# A nanobody against Mobilization protein, side chain by side chain

Our target is Mobilization protein: MDQGRSQDNKGLENERRINHLVNLVERSTRTERHLEEHSDISSSENIEHAKQVQRERKDQIENLKNIIAYGDNNSKEKHMKNTEKRFLYAEGYLNNNAHRMDNETFKNAKEKQEHRKEQLDSYR

We start from this nanobody, numbered sequentially along its chain: QLQLVESGGGLVQAGGSMRLSCAASGSANTILSGWHRQAPGKQRELVAAIIFEYTHYDDSVKGRFTISRDNTKNTVYLQMNSLKVEDTAVYYCARVVLTPNFRYYWGQGTQVTVSS

Structure prediction before any mutation:
């Protein structure tokens, strides 16, 4: 009888990930408070660097939330963001280079963009 | 902006149960609701938390304590069962809010004393 050993390991990993998420939030909050307490004596360059670090931490928190919710191999939000990134890049490429593409290459690129748009619409 | 008021503490015999409540006044984008405790001579430690839709517990309280919330009352609860003398501490509720920077809000604390 299968005892679900893979399921037990995923439960332990999720507990560790949730603990990590709590620690990330707590560290981010302490850093924010520290920066606010010292912002009146810090250069504008140092303040902007600290804001960039906190934006990256917010991204890390969101990524870890998605891993817990959807798993590494099946993150709905990660897949949506990757598809959106590819869509925007390829749209820019087509706008700049369509006049230099042969007909078949242009057609295939347009079809790929239509598929990406369908995927993005399904995530809504 | 956000004020937190704990209630429910007091004296209880070992093996007993107690429920703490933390009512919030004000509205904020809460990403973590939690309970910390500080025993005499020790550092404040996280006991239980709700982070987004997930719960987290310190190993020393797993299976005995349950955190929950009632969003209609803007209140977070800590149900403490099978209490031990080592659970004696001041218990603080806390919330982490993102608007757009991270901020901790703390209650004033409520004493929990577990007697043998």
């Amino acid at each position: 009888m299968d005892q679900g050993r893979s399921q037990d390991n995923k439960g332990l990993e999720n507990e560790r990930r949730i603990n990590h998420l709590v620690n990330l939030v707590e560290r981010s909050t302490r850093t924010e408070r520290h920066l606010e307490e010292h912002s009146d004596i810090s250069s504008s360059e140092n303040i902007e660097h600290a804001k960039q670090v906190q934006r990256e931490r917010k991204d890390q928190i969101e990524n870890l939330k998605n891993i817990i919710a959807y798993g590494d191999n099946n993150s709905k939000e990660k897949h949506m963001k990757n598809t959106e990134k590819r869509f925007l890049y390829a749209e820019g490429y087509l706008n700049n280079n369509a006049h230099r593409m042969d007909n078949e290459t242009f057609k295939n690129a347009k079809e790929k963009q239509e598929h990406r748009k369908e995927q993005l619409d399904s995530y809504r | 902006q956000l004020q937190l008021v704990e209630s429910g503490g007091g004296l209880v015999q070992a093996g007993g149960s107690m429920r703490l409540s933390c009512a919030a006044s004000g509205s904020a984008n809460t990403i973590l609701s939690g309970w910390h405790r500080q025993a005499p001579g020790k550092q404040r430690e996280l006991v239980a938390a709700i982070i987004f839709e997930y719960t987290h517990y310190d190993d020393s309280v797993k299976g005995r304590f349950t955190i929950s919330r009632d969003n209609t009352k803007n209140t977070v609860y800590l149900q403490m069962n099978s209490l031990k003398v080592e659970d004696t501490a001041v218990y603080y509720c806390a919330r982490v809010v993102l608007t757009p920077n991270f901020r901790y809000y703390w209650g004033q604390g409520t004493q929990v004393t577990v007697s043998s």

Every structure and binding effect here is computed, not measured, and may be mistaken.

## The CDR loops and the target's helices

We begin with two replacements in the binder, I31A in CDR1 and Y104N in CDR3. If we make them, the starting design, our baseline, remains the better predicted binder. I31 only grazes target V25, but Y104 hydrogen-bonds to target E26 and rests against E26 and T29. The variant cannot be placed reliably on the target, so we have no new contacts to inspect. Losing the tyrosine looks the likelier cost, though the pair cannot prove it.

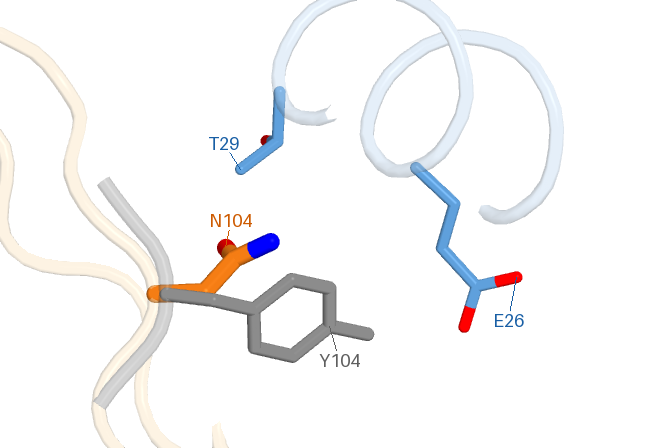
Y104N is overlaid on the baseline pose by target E26 and T29, with the old side chain gray, the new one orange and target residues blue. These views use one predicted model apiece and draw its polar contacts as dashes; only those that persist from model to model count as bonds in the text.

Next come I51A in CDR2 and Y104T, and we log a binder predicted to be looser than the baseline. I51 sits against a hydrophobic patch, target L21, V22 and V25. Alanine would cover less of it, and threonine would shorten the reach toward target E26. No dependable binding mode emerges, and either loss could be responsible.

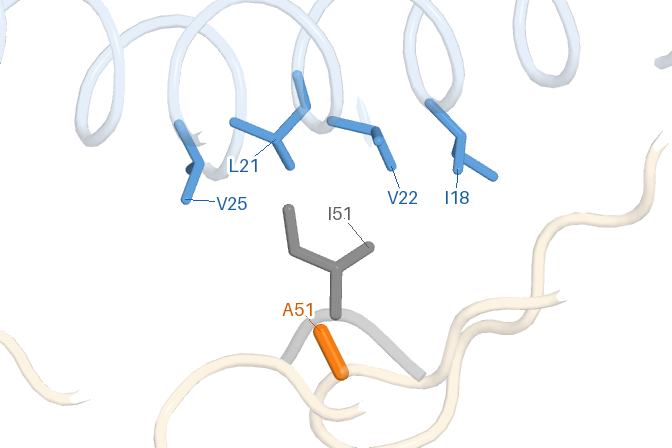
I51A is laid onto the baseline pose beside target I18, L21, V22 and V25.

As for F52S, also in CDR2, the modelled nanobody ends up binding worse. The phenylalanine ring lies against target L21, I61 and K65. Remember that lysine has a long hydrocarbon stem, so all of these can offer nonpolar surface. With serine the placement becomes uncertain, plausibly because this arrangement depends on the ring covering that surface.

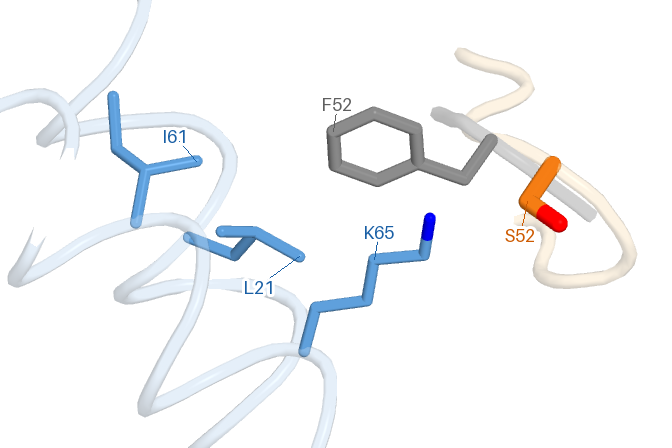
F52S is superimposed on the baseline pose near target L21, I61 and K65.

Now take Y104R alone. In short, predicted binding goes down. You might expect arginine to pair with target E26, the tyrosine's hydrogen-bond partner, but no convincing complex forms. Complementary charge apparently cannot replace the ring's fit against target E26 and T29.

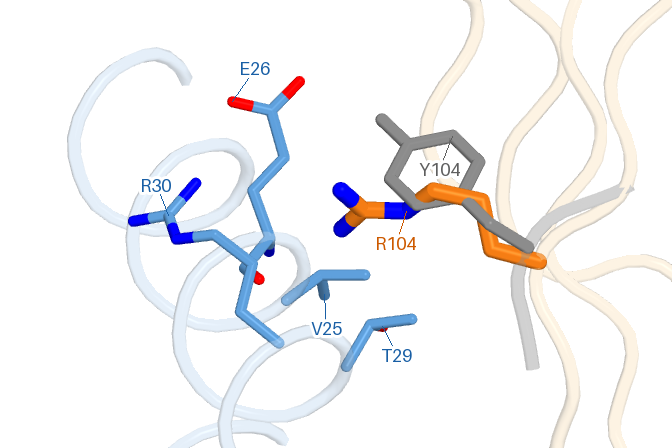
Y104R is set on the baseline pose among target V25, E26, T29 and R30.

If we combine I51W with Y104S, the baseline is expected to stay ahead. Tryptophan may crowd target L21, V22 and V25 where isoleucine fits, while serine gives up most of the tyrosine's contact surface. Without a trustworthy structure for the variant, both remain inferences.

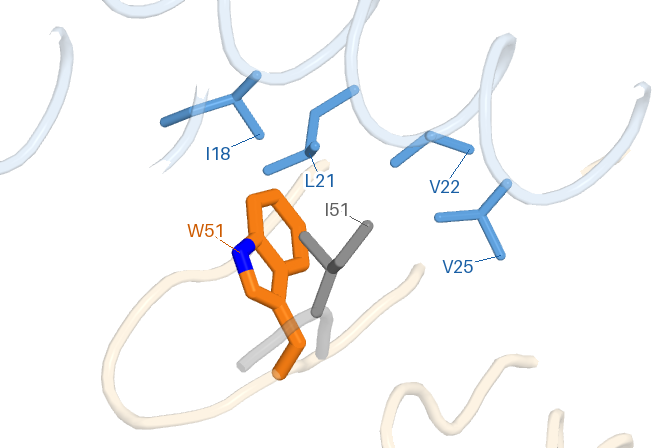
I51W is overlaid on the baseline pose against target I18, L21, V22 and V25.

For F52D with F102D, our entry reads: likely looser than the baseline, by prediction. F102, in CDR3, nestles among target S28, T29, K58 and I61, sharing I61 with the binder's F52. Aspartates could in principle pair with target K58 and K65, yet the variant finds no settled position. Burying charges where hydrophobic rings sat probably costs more than those lysines repay.

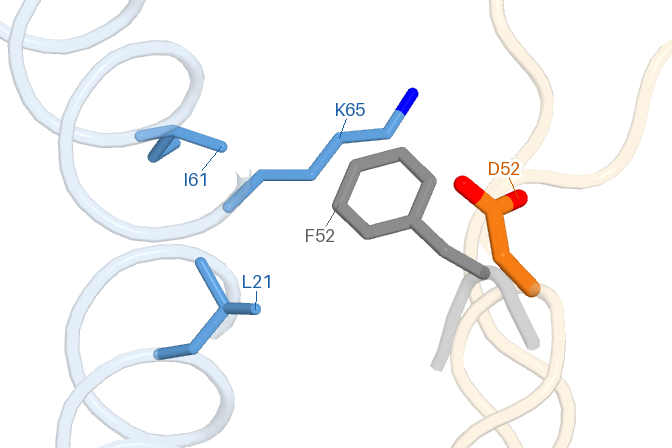
F52D is laid onto the baseline pose by target L21, I61 and K65.

As for L32W in CDR1 together with F52W, the computed binding ends up weaker. L32 contacts target V22, close to the surface that F52 covers. Both replacements stay hydrophobic, but neither yields contacts we can trust. The bulky indole rings may be hard to accommodate against these helices.

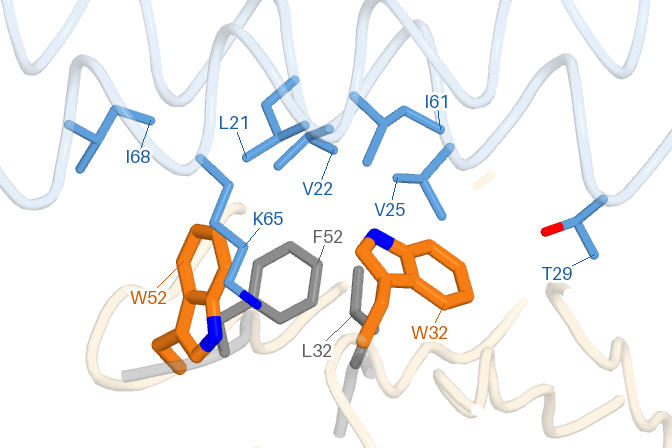
L32W and F52W appear with target L21, V22, V25, I61, K65 and I68.

Consider Y104H. The predicted direction for binding is downward. Histidine keeps a ring and can form hydrogen bonds, but the binder's position becomes unclear. A smaller, more polar ring may cover target E26 and T29 less well than tyrosine does.

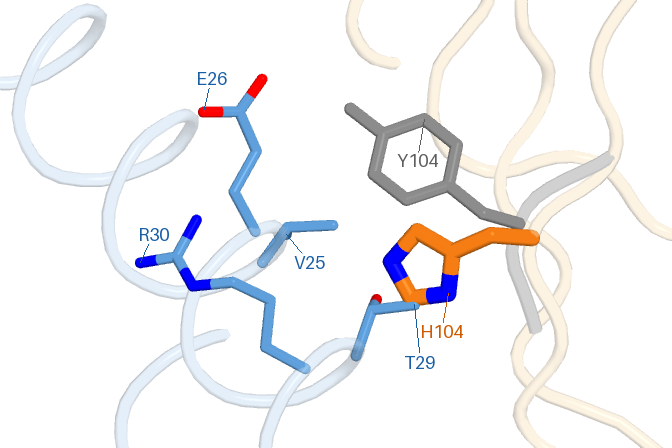
Y104H is superimposed on the baseline pose near target V25, E26, T29 and R30.

## The rings of CDR2 and CDR3

If Y54H goes in, the baseline is still predicted to bind better. Y54, in CDR2, spans target I18 and I68, nonpolar side chains that suit a broad aromatic face. Histidine presumably offers them less, and the variant has no well-defined place on the target.

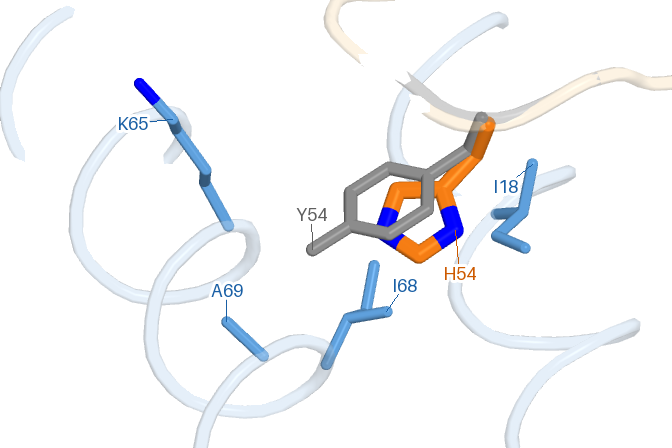
Y54H is set on the baseline pose among target I18, K65, I68 and A69.

We turn to F102Y and note a binder expected to hold more loosely than the baseline. Only a hydroxyl is added, yet the modelled complex becomes unreliable. The space among target S28, T29, K58 and I61 may lack either room or a partner for that group.

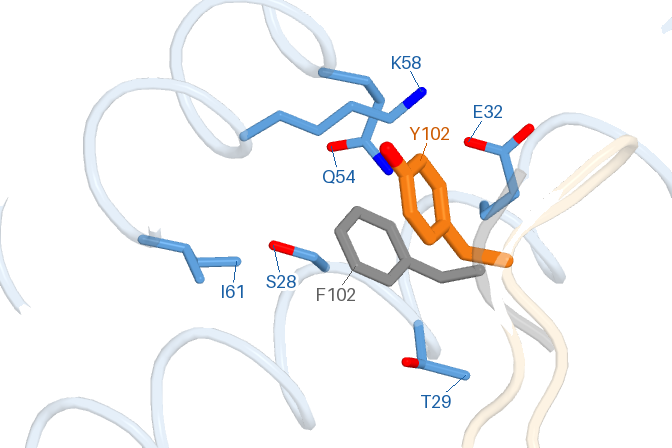
F102Y is overlaid on the baseline pose by target S28, T29, K58 and I61.

As for F52Y with Y54V, the predicted binding comes out worse. One replacement brings a hydroxyl toward target L21, I61 and K65, and the other removes the ring between target I18 and I68. Added polarity or lost reach could explain it, but we have no firm new contacts to decide between them.

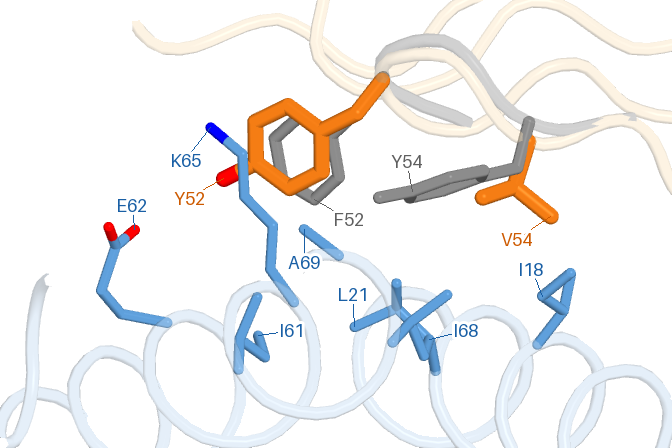
F52Y and Y54V are laid onto the baseline pose near target I18, L21, I61, K65 and I68.

Then there is H56S in CDR2. In brief, computed binding falls. Histidine leans on target N19 and V22, a mixed polar and nonpolar surface that suits its ring. Serine is probably too short to cover them, and its binding mode is unresolved. Our baseline is still the starting design.

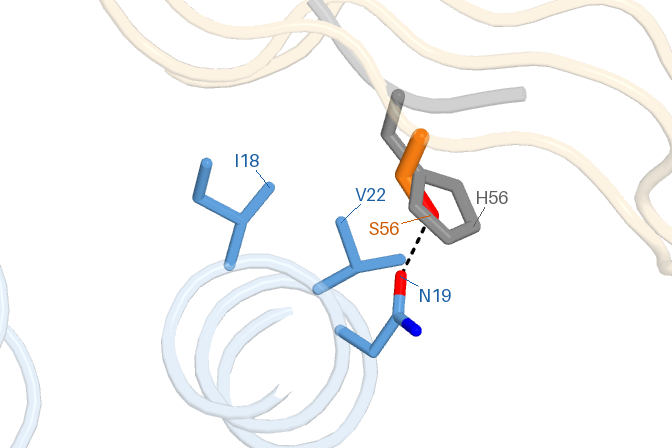
H56S appears beside target I18, N19 and V22.

## CDR1, CDR3 and their surroundings

If we make T30I in CDR1 together with Y104M, the baseline is predicted to be outperformed, and we carry both forward. Position 30 makes no lasting target contact before or after. Methionine gives up the hydrogen bond to target E26 but lies along V25, E26 and T29, with a backbone hydrogen bond to T29.

The whole binder also shifts. Its I51 leaves target L21, V22 and V25, its I31 meets target K65, and framework L46 reaches target N19 and V22. A flexible, nonpolar side chain at 104 may permit this new seating, although we cannot separate its effect from that of T30I.

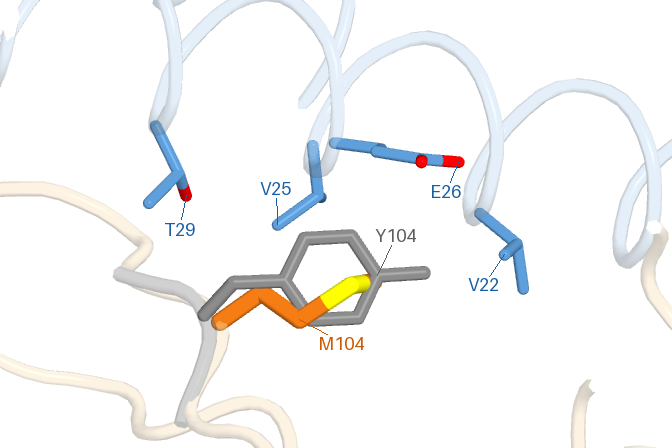
Y104M is shown with target V22, V25, E26 and T29, the old binder laid onto the new pose.

On this baseline we try L32I with M104N, and log a far looser predicted binder. L32 now touches target L21 and V22, and isoleucine branches closer to the backbone, which could disturb that fit. Asparagine puts a short polar amide where methionine lies along the target helix. Either could explain why no credible complex emerges.

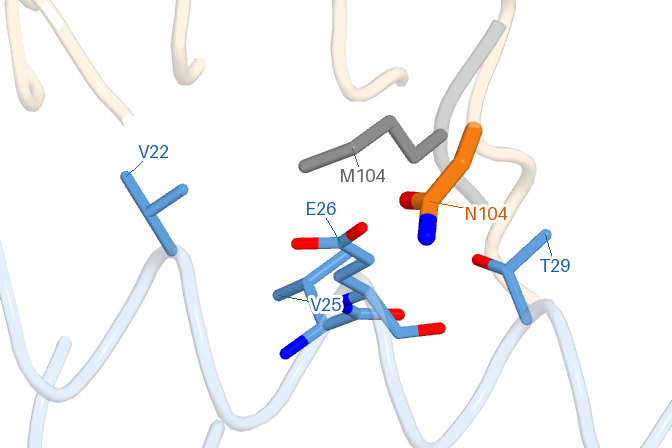
M104N is superimposed on the baseline pose by target V22, V25, E26 and T29.

As for H56E with N101Q, the modelled nanobody ends up binding far worse. In the shifted arrangement, H56 hydrogen-bonds to the backbone of target E15 and rests against E15, I18 and N19, while N101 in CDR3 merely brushes target K58. The variant's placement is uncertain. Repulsion between the new glutamate and target E15 is a reasonable suspect, though N101Q may contribute.

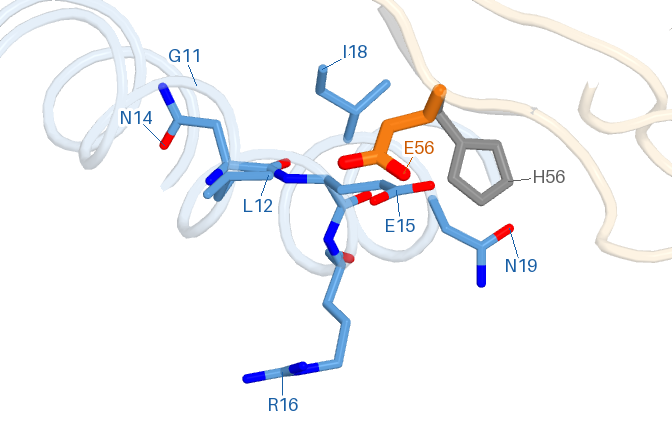
H56E is set on the baseline pose near target E15, I18 and N19.

Take F102R with Y105Q, both in CDR3. The predicted direction is steeply downward. F102 now lies against target I61, E62 and K65, whereas Y105 has no persistent partner on the target. Arginine might pair with target E62, but it would also bring positive charge beside I61 and K65. We get no reliable structure, and the loss of the ring at 102 seems the likelier cause.

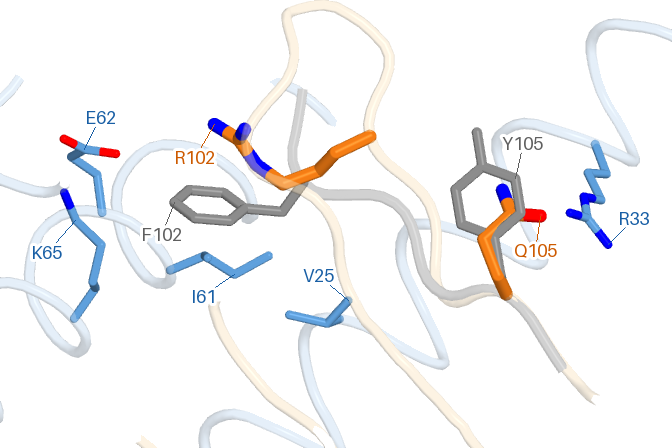
F102R and Y105Q are overlaid on the baseline pose with target V25, R33, I61, E62 and K65.

## Around target K65

If L98E goes into CDR3, the variant is expected to outperform the baseline, so it becomes our new one. Leucine makes no sustained contact here, while glutamate forms a salt bridge with target K65. It also sits near the like charge of target E62, and the binder's H56 loses contact with target N19. This replacement stands alone, so it earns the credit, presumably because the salt bridge outweighs those costs.

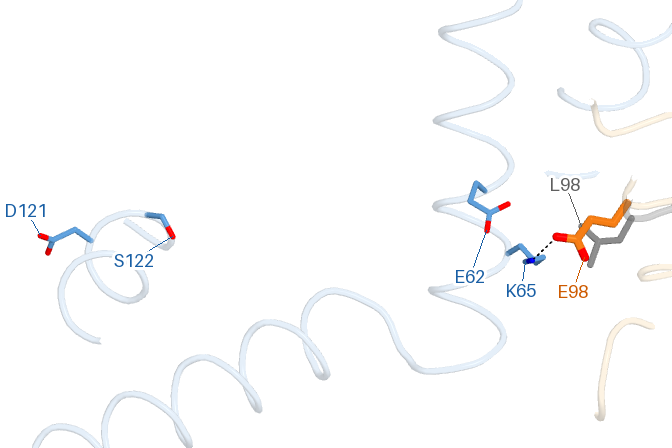
L98E appears with target E62, K65, D121 and S122.

For F52S with Y57F, both in CDR2, our entry reads: predicted tighter than the baseline. We keep both. Beforehand, F52 rests on target K65, I68 and A69, whereas serine only skims A69 and Y70. Position 57 goes from a faint touch on target E15 to no steady contact.

Elsewhere in the binder, Y54 gains a hydrogen bond to target N14, H56 gains one to target E15, and L46 meets target I18. Meanwhile L32 and L46 let go of target V22, and K62 loses its salt bridge to target E15. Recall that F52S alone fares worse in the starting design. In the shifted arrangement, a small residue may let CDR2 settle differently, but Y57F could matter too.

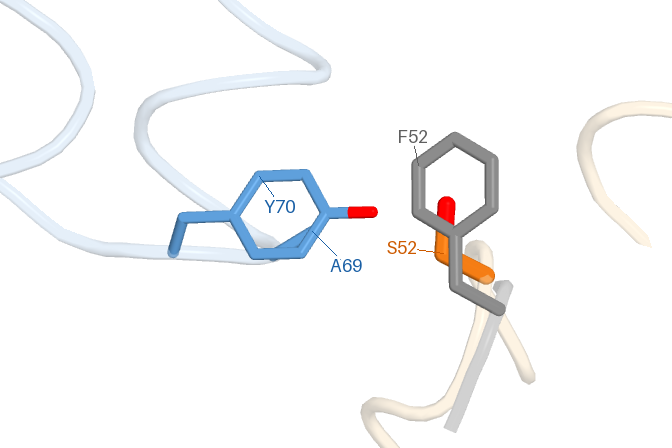
F52S is shown by target A69 and Y70, the old binder laid onto the new pose.

As for I31Y with M104T, the computed binding ends up far worse, and the baseline stays. I31 contacts target K65, where tyrosine may be too bulky. M104 stretches across target V22, V25 and E26, a span that short, branched threonine is unlikely to cover. With no dependable model of the variant, we cannot divide the blame.

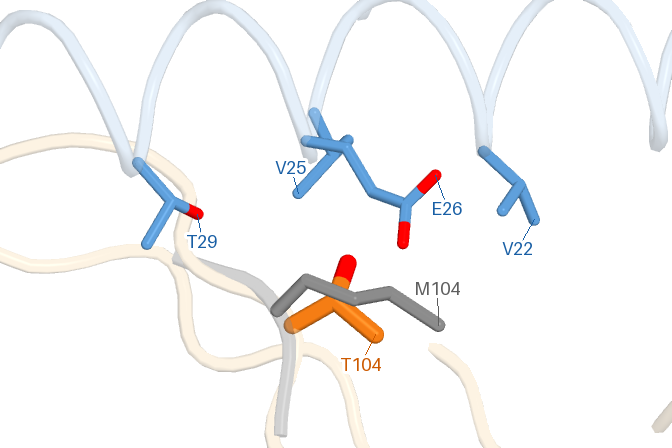
M104T is laid onto the baseline pose beside target V22, V25, E26 and T29.

## What this target wants from a binder

The best design overall carries T30I, F52S, Y57F, L98E and Y104M. It is predicted to bind far better than the start, with a confidently modelled interface.

Its sequence is: QLQLVESGGGLVQAGGSMRLSCAASGSANIILSGWHRQAPGKQRELVAAIISEYTHFDDSVKGRFTISRDNTKNTVYLQMNSLKVEDTAVYYCARVVETPNFRMYWGQGTQVTVSS

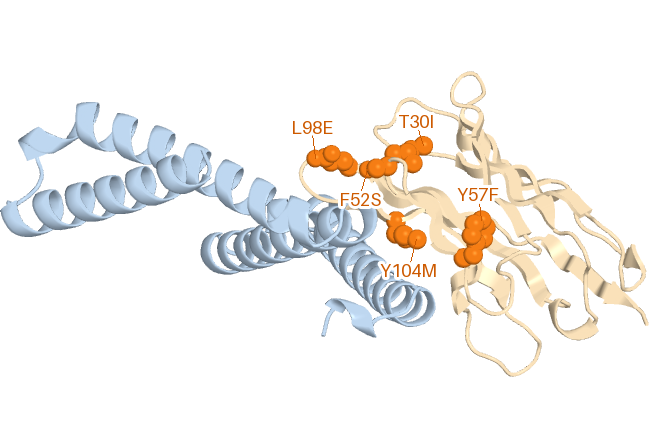
The whole final complex shows the target in pale blue, the binder in pale orange and the side chains that differ from the start as orange spheres.

The predictions favor nonpolar cover for target V22, V25 and I61, supplied largely by CDR3. At binder position 104, that means long, flexible methionine, since every variant with a short polar residue, histidine or arginine there falls behind. At 102 it means phenylalanine, without an added hydroxyl or charge. Around them, V96 touches target V25, framework W106 contacts target V22 and hydrogen-bonds to E26, and R103 forms salt bridges with target E32 and E36, though no variant tests these binder positions.

In CDR2, the predictions favor keeping I51 against target I18 and I68, along with rings that both make close contact and hydrogen-bond: Y54 by target N14, I68 and A69, and H56 by target E15 and I18. In CDR1, they lean toward keeping I31 and L32. Glutamate is favored at 98, although its salt bridge to target K65 is not among the final design's contacts.

What they disfavor is shrinking Y54 or H56 and, judging from paired replacements, putting an acid at 56 or extra bulk at 31, 32, 51 or 52. Those preferences depend on context: serine at 52 is disfavored in the starting arrangement, yet belongs to the best predicted design once the binder has shifted and F57 accompanies it.